# Side-chain requirements of a minibinder against SecB

The site on the preprotein translocase subunit SecB from *Eubacterium callanderi* posed a mixed chemical problem. A strand edge offered backbone hydrogen bonds, while a neighboring proline-rich loop presented nonpolar surface among polar and charged groups. A 69-residue minibinder had to accommodate both.

Target sequence: MKMKNISECFKMDYQVFLDDVKYKKNEIHQKESCDITMHCYDYLKSEVIEDEFIQLKFTRELVFEPIKLFELSVTIGANLFLVDEVKSEINLSKIDLAKELSSANSEILGNLVSRASLIISQLTATSFGNAPIITPPTMFRKEL

Starting binder sequence: MTRLERALEEGRIGNYIVLAYRRNPDGTLTLLARSADDDDEVFVYETPDGRIAYAFRVDENAFTIEVEQ

The predicted pose of the binder on its target:
Amino acid sequence: MKMKNISECFKMDYQVFLDDVKYKKNEIHQKESCDITMHCYDYLKSEVIEDEFIQLKFTRELVFEPIKLFELSVTIGANLFLVDEVKSEINLSKIDLAKELSSANSEILGNLVSRASLIISQLTATSFGNAPIITPPTMFRKEL
Amino acid sequence: MTRLERALEEGRIGNYIVLAYRRNPDGTLTLLARSADDDDEVFVYETPDGRIAYAFRVDENAFTIEVEQ
């Protein structure tokens, strides 16, 4: 069997869309002098829809400890359709696209992550009056 | 030539060895690098105001961020 870069099997004209935003500012009882650590968590999932396309969703979540300044999570999605050349050769239900893209540099994933980073920066800039939080426009690979 | 473009050409930035790169949709670079000392992975990227930011892996799917001052 020949192997191709899996990203090349999908049409290049996909649209990136905002799927969900969760934001909640928490009450802070006093100005604490302790150090607050921010961690970012990245999640990628994919689902085959009606044997017609793969819906790919990337979520970035910001978590603060020990004081939860706010809760923020942003999910960006794309609907990915096979190029005509491979439609008869590829079974969508046998592709785990989230797994395939997590282990390689992918333009598709990079576009989703870049959009999430932009939205997080806009939301954090308008919510705090301080400098926006700029998260990386790329995702760490799951394993390697 | 930006600082990250120079780092990509040289294959290093500070104590990090550049492993890979990606050109972002806005034309800027993100570098994947590894610490020469302890193999820790880091992403190196630019903020809109031109400062260099570093994202450090702290778990399989988690990271923390430092921005140069």

All structures and binding effects described here were computed, not measured. Each design was made from, and compared with, the best one so far, called the reference. Mutations always refer to the binder.

## 1. Positions 57 and 61

Mutating arginine 57 to valine and asparagine 61 to aspartate was predicted to diminish binding sharply. Arg57 had rested against target Phe140 and hydrogen-bonded to the Arg141 backbone, while Asn61 had bonded to the backbone of target Asp42. No reliable complex emerged. Valine's short reach or repulsion between the aspartates could have been responsible.

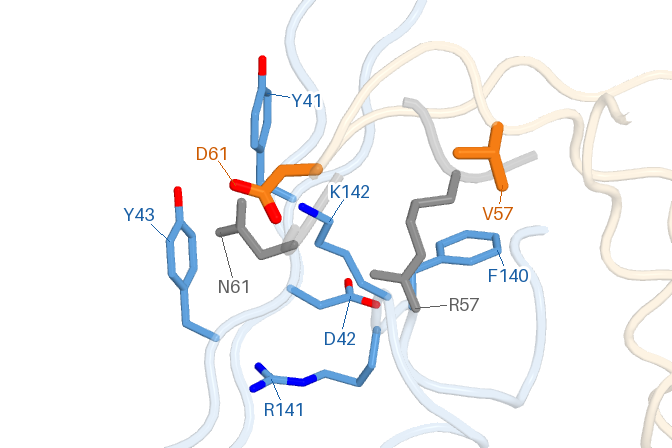
Arginine 57 to valine and asparagine 61 to aspartate near target Asp42, Phe140 and Arg141, with old side chains gray, new ones orange and target residues blue. Throughout, dashed lines are the polar contacts of just the one model drawn; a bond that most other predictions lack is treated as absent in the text.

## 2. Position 65

Isoleucine 65 to threonine was strongly disfavored by the calculation. Ile65, in the binder's last strand, had lain against target Thr135 and Pro136. The variant's placement was uncertain, but a smaller, more polar side chain probably covered this patch poorly.

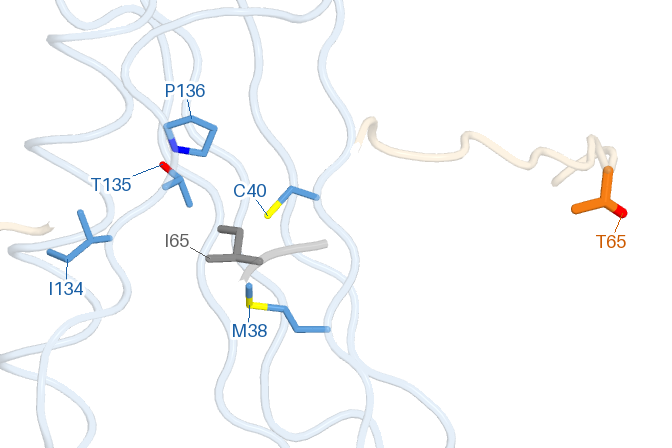
Isoleucine 65 to threonine, overlaid on the earlier pose, near target Thr135 and Pro136.

## 3. Position 63

Phenylalanine 63 to leucine was expected to reduce affinity greatly. Phe63 had paired its backbone with target Cys40 and contacted Asp42, Arg60, Pro136 and Phe140, bridging strand and loop. Leucine gave no dependable pose, suggesting that hydrophobicity could not replace a broad, flat ring.

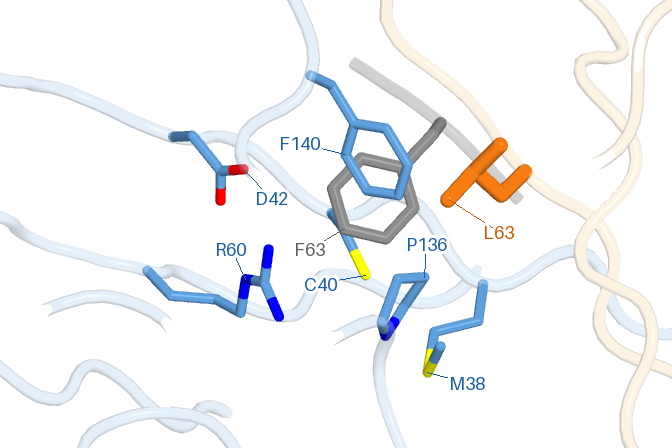
Phenylalanine 63 to leucine among target Cys40, Pro136 and Phe140.

## 4. Positions 22 and 36

Together, arginine 22 to asparagine and alanine 36 to leucine were predicted to boost binding. Arg22, in the first strand, had touched target Gly110, whereas Asn22 only grazed Thr138. Loop position 36 made no lasting contact in either form. Binder Thr64 gained contact with target His39 but lost its bond to the Met38 backbone, and binder Val58 loosened from His39. These shifts did not explain the gain. Both mutations entered the reference.

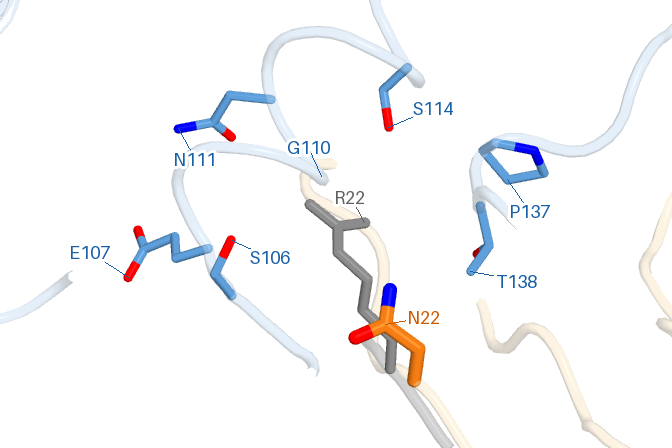
Arginine 22 to asparagine near target Gly110 and Thr138.

## 5. Position 63

In the updated reference, phenylalanine 63 to leucine was predicted to destabilize the complex severely. The ring had still spanned target Cys40, Pro136 and Phe140, and its removal again left the binder without a credible placement.

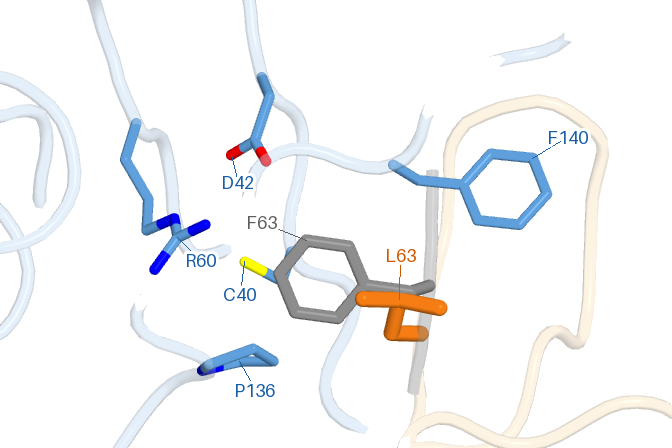
Phenylalanine 63 to leucine beside target Cys40, Arg60 and Phe140.

## 6. Positions 30 and 65

For threonine 30 to serine with isoleucine 65 to lysine, the predicted effect was strongly negative, and docking was unresolved. Thr30 had only brushed target Pro137 and Thr138, whereas Ile65 had nestled against Met38, Thr135 and Pro136. A charge on that largely nonpolar patch seemed the likelier cause, although it was not tested alone.

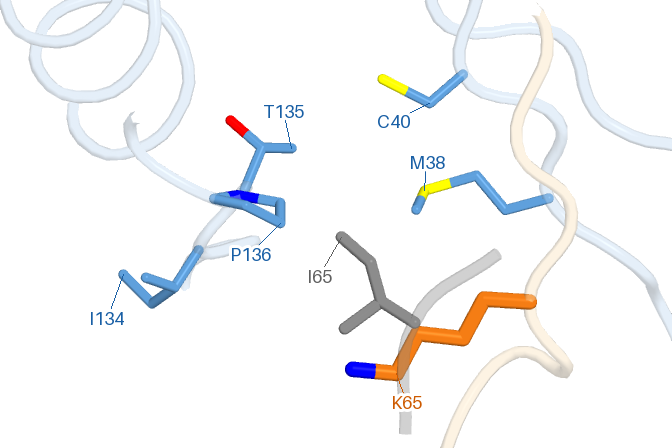
Isoleucine 65 to lysine near target Met38, Thr135 and Pro136.

## 7. Positions 24 and 58

The calculation heavily disfavored asparagine 24 to valine combined with valine 58 to glutamine. Asn24 had leaned on target Pro137, and Val58 had skimmed His39. With no trustworthy pose, these modest contacts left the size of the loss unexplained.

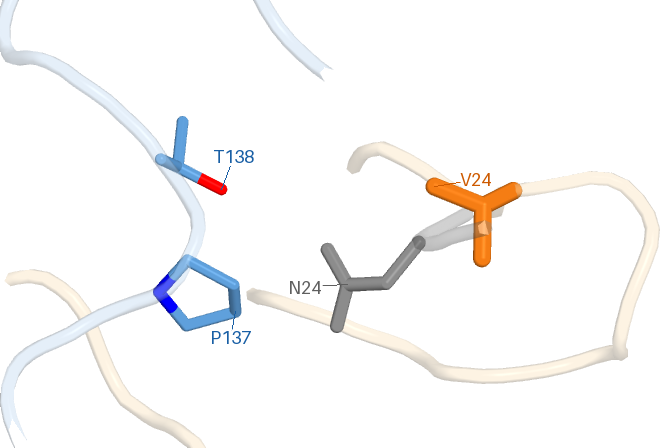
Asparagine 24 to valine, overlaid on the earlier pose, near target Pro137 and Thr138.

## 8. Positions 45 and 63

A large drop in affinity was expected from tyrosine 45 to aspartate with phenylalanine 63 to tyrosine. Tyr45, in the third strand, had covered the target loop from Ile134 to Pro137 and hydrogen-bonded to the Ile134 backbone. Aspartate replaced that ring with a short, charged group, while Tyr63 added a hydroxyl near target Asp42 and Arg60. The resulting complex was too uncertain to separate their effects.

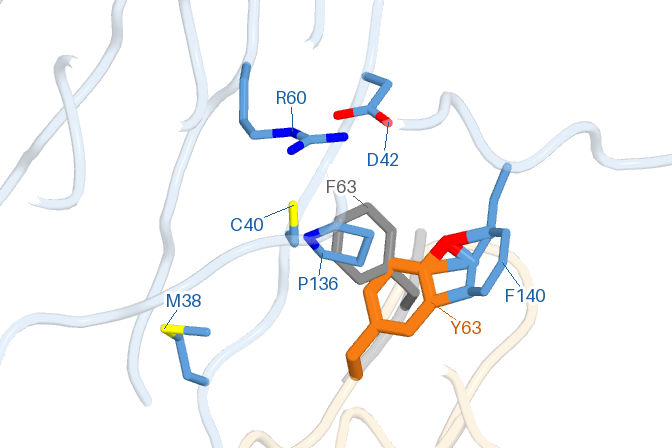
Phenylalanine 63 to tyrosine near target Asp42, Arg60 and Phe140.

## 9. Position 32

Leucine 32 to methionine was predicted to stabilize the complex. Leu32, in the second strand, had made no persistent contact, whereas Met32 lightly touched target Asn105, Thr138 and Arg141. Binder Asn22 gained a hydrogen bond to target Thr138, and binder Ala55 and Ile65 met target Phe140 and Cys40, respectively. The longer, flexible side chain may have helped the interface settle. This design became the reference.

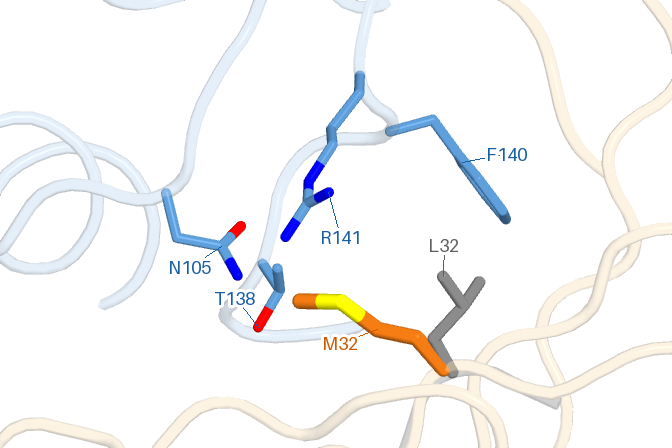
Leucine 32 to methionine near target Asn105, Thr138 and Arg141.

## 10. Positions 60 and 64

Glutamate 60 to tryptophan plus threonine 64 to valine was predicted to diminish binding markedly, leaving no well-defined complex. Glu60 had lain against target Lys142, and Thr64 against His39. Losing an acid beside lysine, adding loop bulk or removing the hydroxyl could each have contributed.

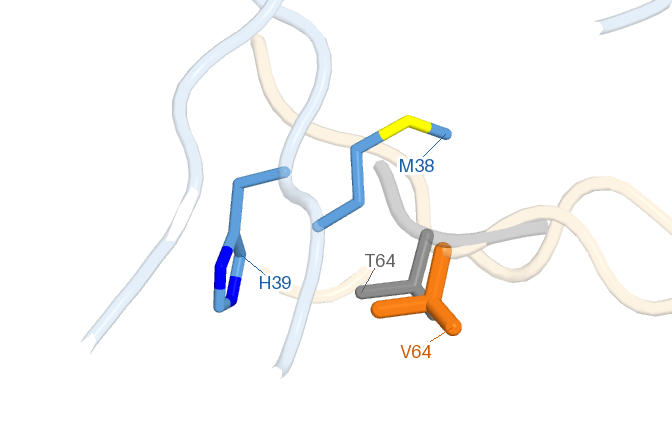
Threonine 64 to valine, overlaid on the earlier pose, near target Met38 and His39.

## 11. Positions 43 and 58

Phenylalanine 43 to methionine with valine 58 to isoleucine was favored by the calculation. Met43 kept the ring's contacts with target Thr138, Met139 and Phe140 and added Pro136, perhaps because a flexible chain followed the loop more closely. Ile58 sat more firmly on target His39.

Binder Leu19 and Met32 also reached target Leu144, and binder Tyr21 formed a backbone hydrogen bond to target Asn105. Binder Glu60 and Phe63 eased away from target Lys142 and Arg60, respectively. Both mutations were carried forward.

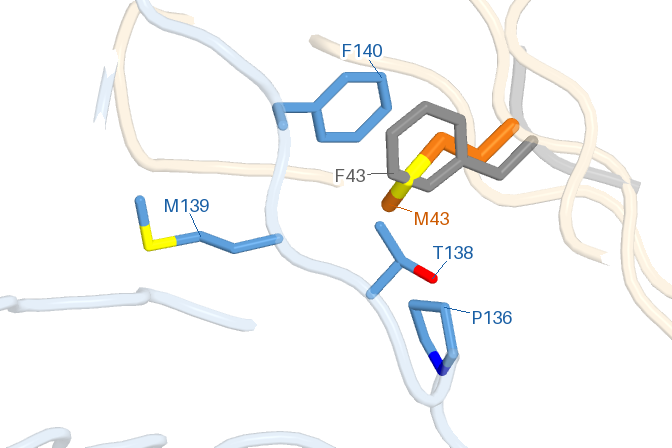
Phenylalanine 43 to methionine against target Pro136, Thr138, Met139 and Phe140.

## 12. Position 58

Reverting isoleucine 58 to valine left predicted binding essentially unchanged. Contact with target His39 faded and binder Tyr21 lost its bond to Asn105, while binder Glu60 regained target Lys142. This pointed to Met43 as the main source of the preceding gain. The reference kept Ile58.

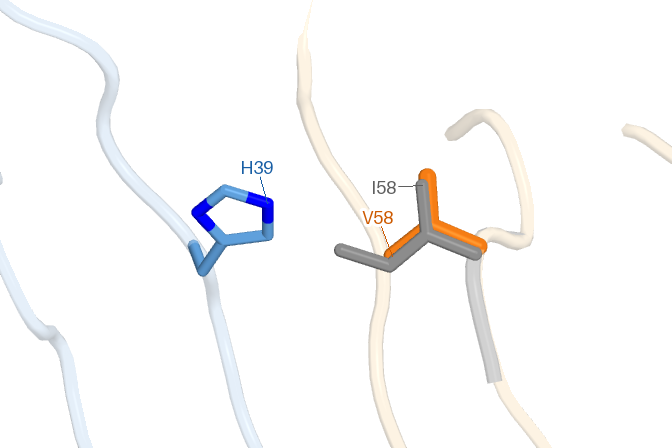
Isoleucine 58 to valine beside target His39.

## 13. Position 65

Isoleucine 65 to aspartate was expected to reduce affinity drastically. Ile65 had fitted against target Cys40, Thr135 and Pro136, where a carboxylate would probably shed water with little compensation. As with threonine and lysine, no convincing pose remained.

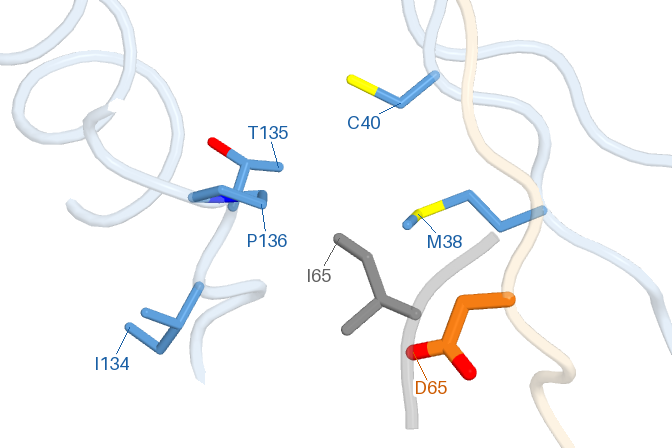
Isoleucine 65 to aspartate near target Cys40, Thr135 and Pro136.

## 14. Position 41

The predicted effect of glutamate 41 to leucine was sharply negative, and the binding mode became uncertain. Glu41, in the third strand, had contacted target Phe140 and Leu144, so the contacts alone did not explain why a hydrophobic residue fared poorly. This position may have needed a long chain with a polar tip.

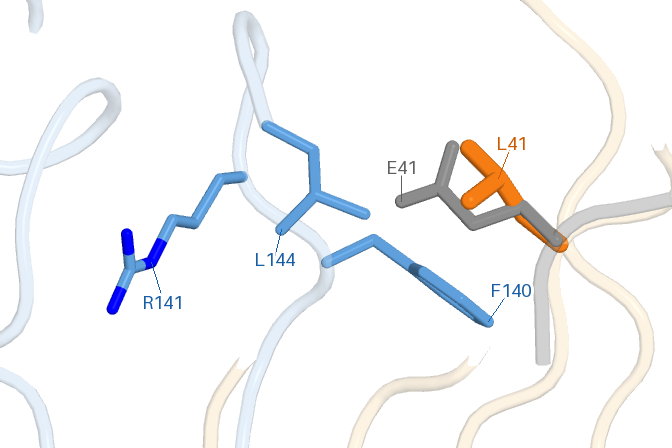
Glutamate 41 to leucine, overlaid on the earlier pose, near target Phe140 and Leu144.

## 15. Positions 60 and 63

Glutamate 60 to aspartate with phenylalanine 63 to tyrosine was neutral in the calculation. Asp60 exchanged a glancing contact with target Lys142 for one with Phe140. Tyr63 preserved the ring contacts and backbone pairing and added hydrogen bonds to target Asp42 and Arg60, possibly offset by the cost of desolvation. Its tolerance here implicated Asp45 in design 8, although the backgrounds differed. The reference was retained.

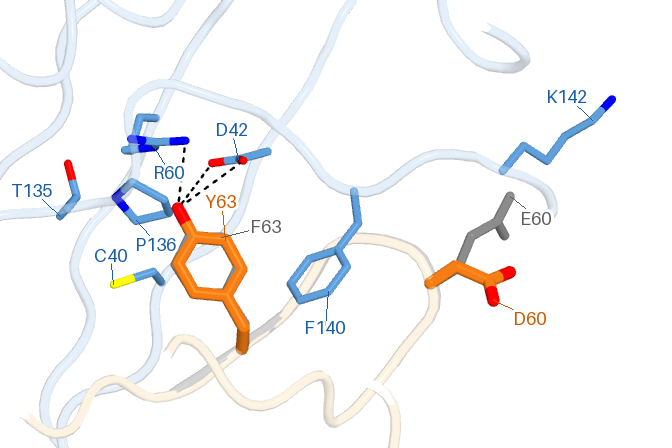
Glutamate 60 to aspartate and phenylalanine 63 to tyrosine near target Asp42, Arg60, Phe140 and Lys142.

## 16. Positions 41 and 57

Little change in affinity was expected from glutamate 41 to arginine with arginine 57 to lysine. Binder Arg41 left target Phe140 but stayed against Leu144 and hydrogen-bonded to its backbone. Lys57 kept target Phe140 but lost the bond to the target's Arg141, which binder Met32 now contacted. Length and polarity thus seemed more important than the sign of the charge at position 41. Neither mutation was kept.

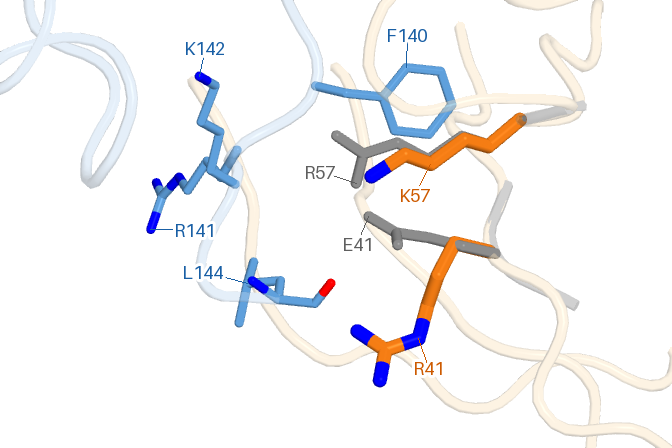
Glutamate 41 to arginine and arginine 57 to lysine near target Phe140, Arg141 and Leu144.

## 17. Positions 47 and 61

Threonine 47 to lysine with asparagine 61 to isoleucine was predicted to destabilize the complex greatly. Thr47 had touched target Ile134, a poor partner for a charge, and isoleucine lacked the amide with which Asn61 could bond to the target's Asp42 backbone. Either change could have accounted for the lack of a settled pose.

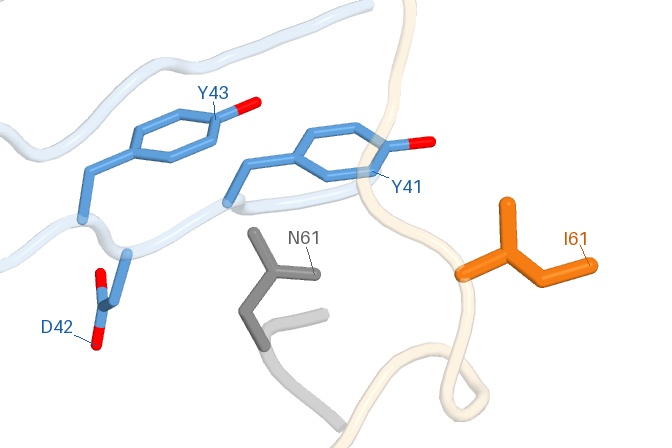
Asparagine 61 to isoleucine, overlaid on the earlier pose, near target Tyr41, Asp42 and Tyr43.

## 18. Positions 55 and 60

Alanine 55 to serine with glutamate 60 to alanine was strongly disfavored by the calculation and could not be placed reliably. Ala55, in the fourth strand, had tucked against target Pro136 and Phe140, while Glu60 had grazed Lys142. Burying a hydroxyl or losing the acid may each have been costly.

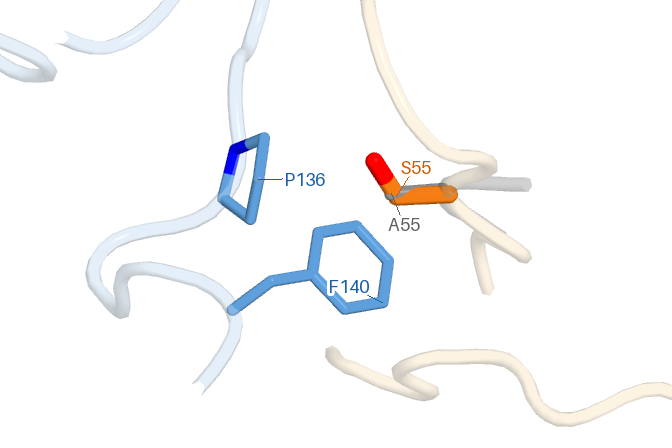
Alanine 55 to serine, overlaid on the earlier pose, near target Pro136 and Phe140.

## Final design and target preferences

Design 11 was the best overall, with a confidently modelled interface and much stronger predicted binding than the start. It carried Asn22, Met32, Leu36, Met43 and Ile58.

Final binder sequence: MTRLERALEEGRIGNYIVLAYNRNPDGTLTLMARSLDDDDEVMVYETPDGRIAYAFRIDENAFTIEVEQ

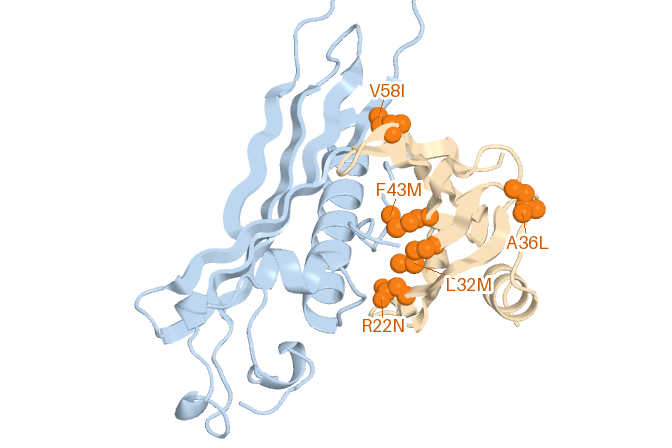
The final complex, with the target pale blue, the binder pale orange and side chains differing from the start as orange spheres.

The predictions favored a binder that paired its backbone with target Cys40 and Asp42 and covered the loop from Ile134 to Phe140 with largely nonpolar groups. The clearest preferences were an aromatic ring at binder position 63 and hydrophobic isoleucine at 65. Flexible methionines suited positions 32 and 43, and position 41 accepted long, charged side chains. Position 58 took valine or isoleucine.

Evidence from paired mutations was less certain, but supported keeping Tyr45 and Thr47 over target Ile134, small nonpolar Ala55 against Pro136, a long basic residue at 57, an acid at 60 and Asn61 at the strand edge. Asn22 and Leu36 helped as a pair. The substitutions most clearly to avoid were leucine at 41 or 63 and polar or charged residues at 65.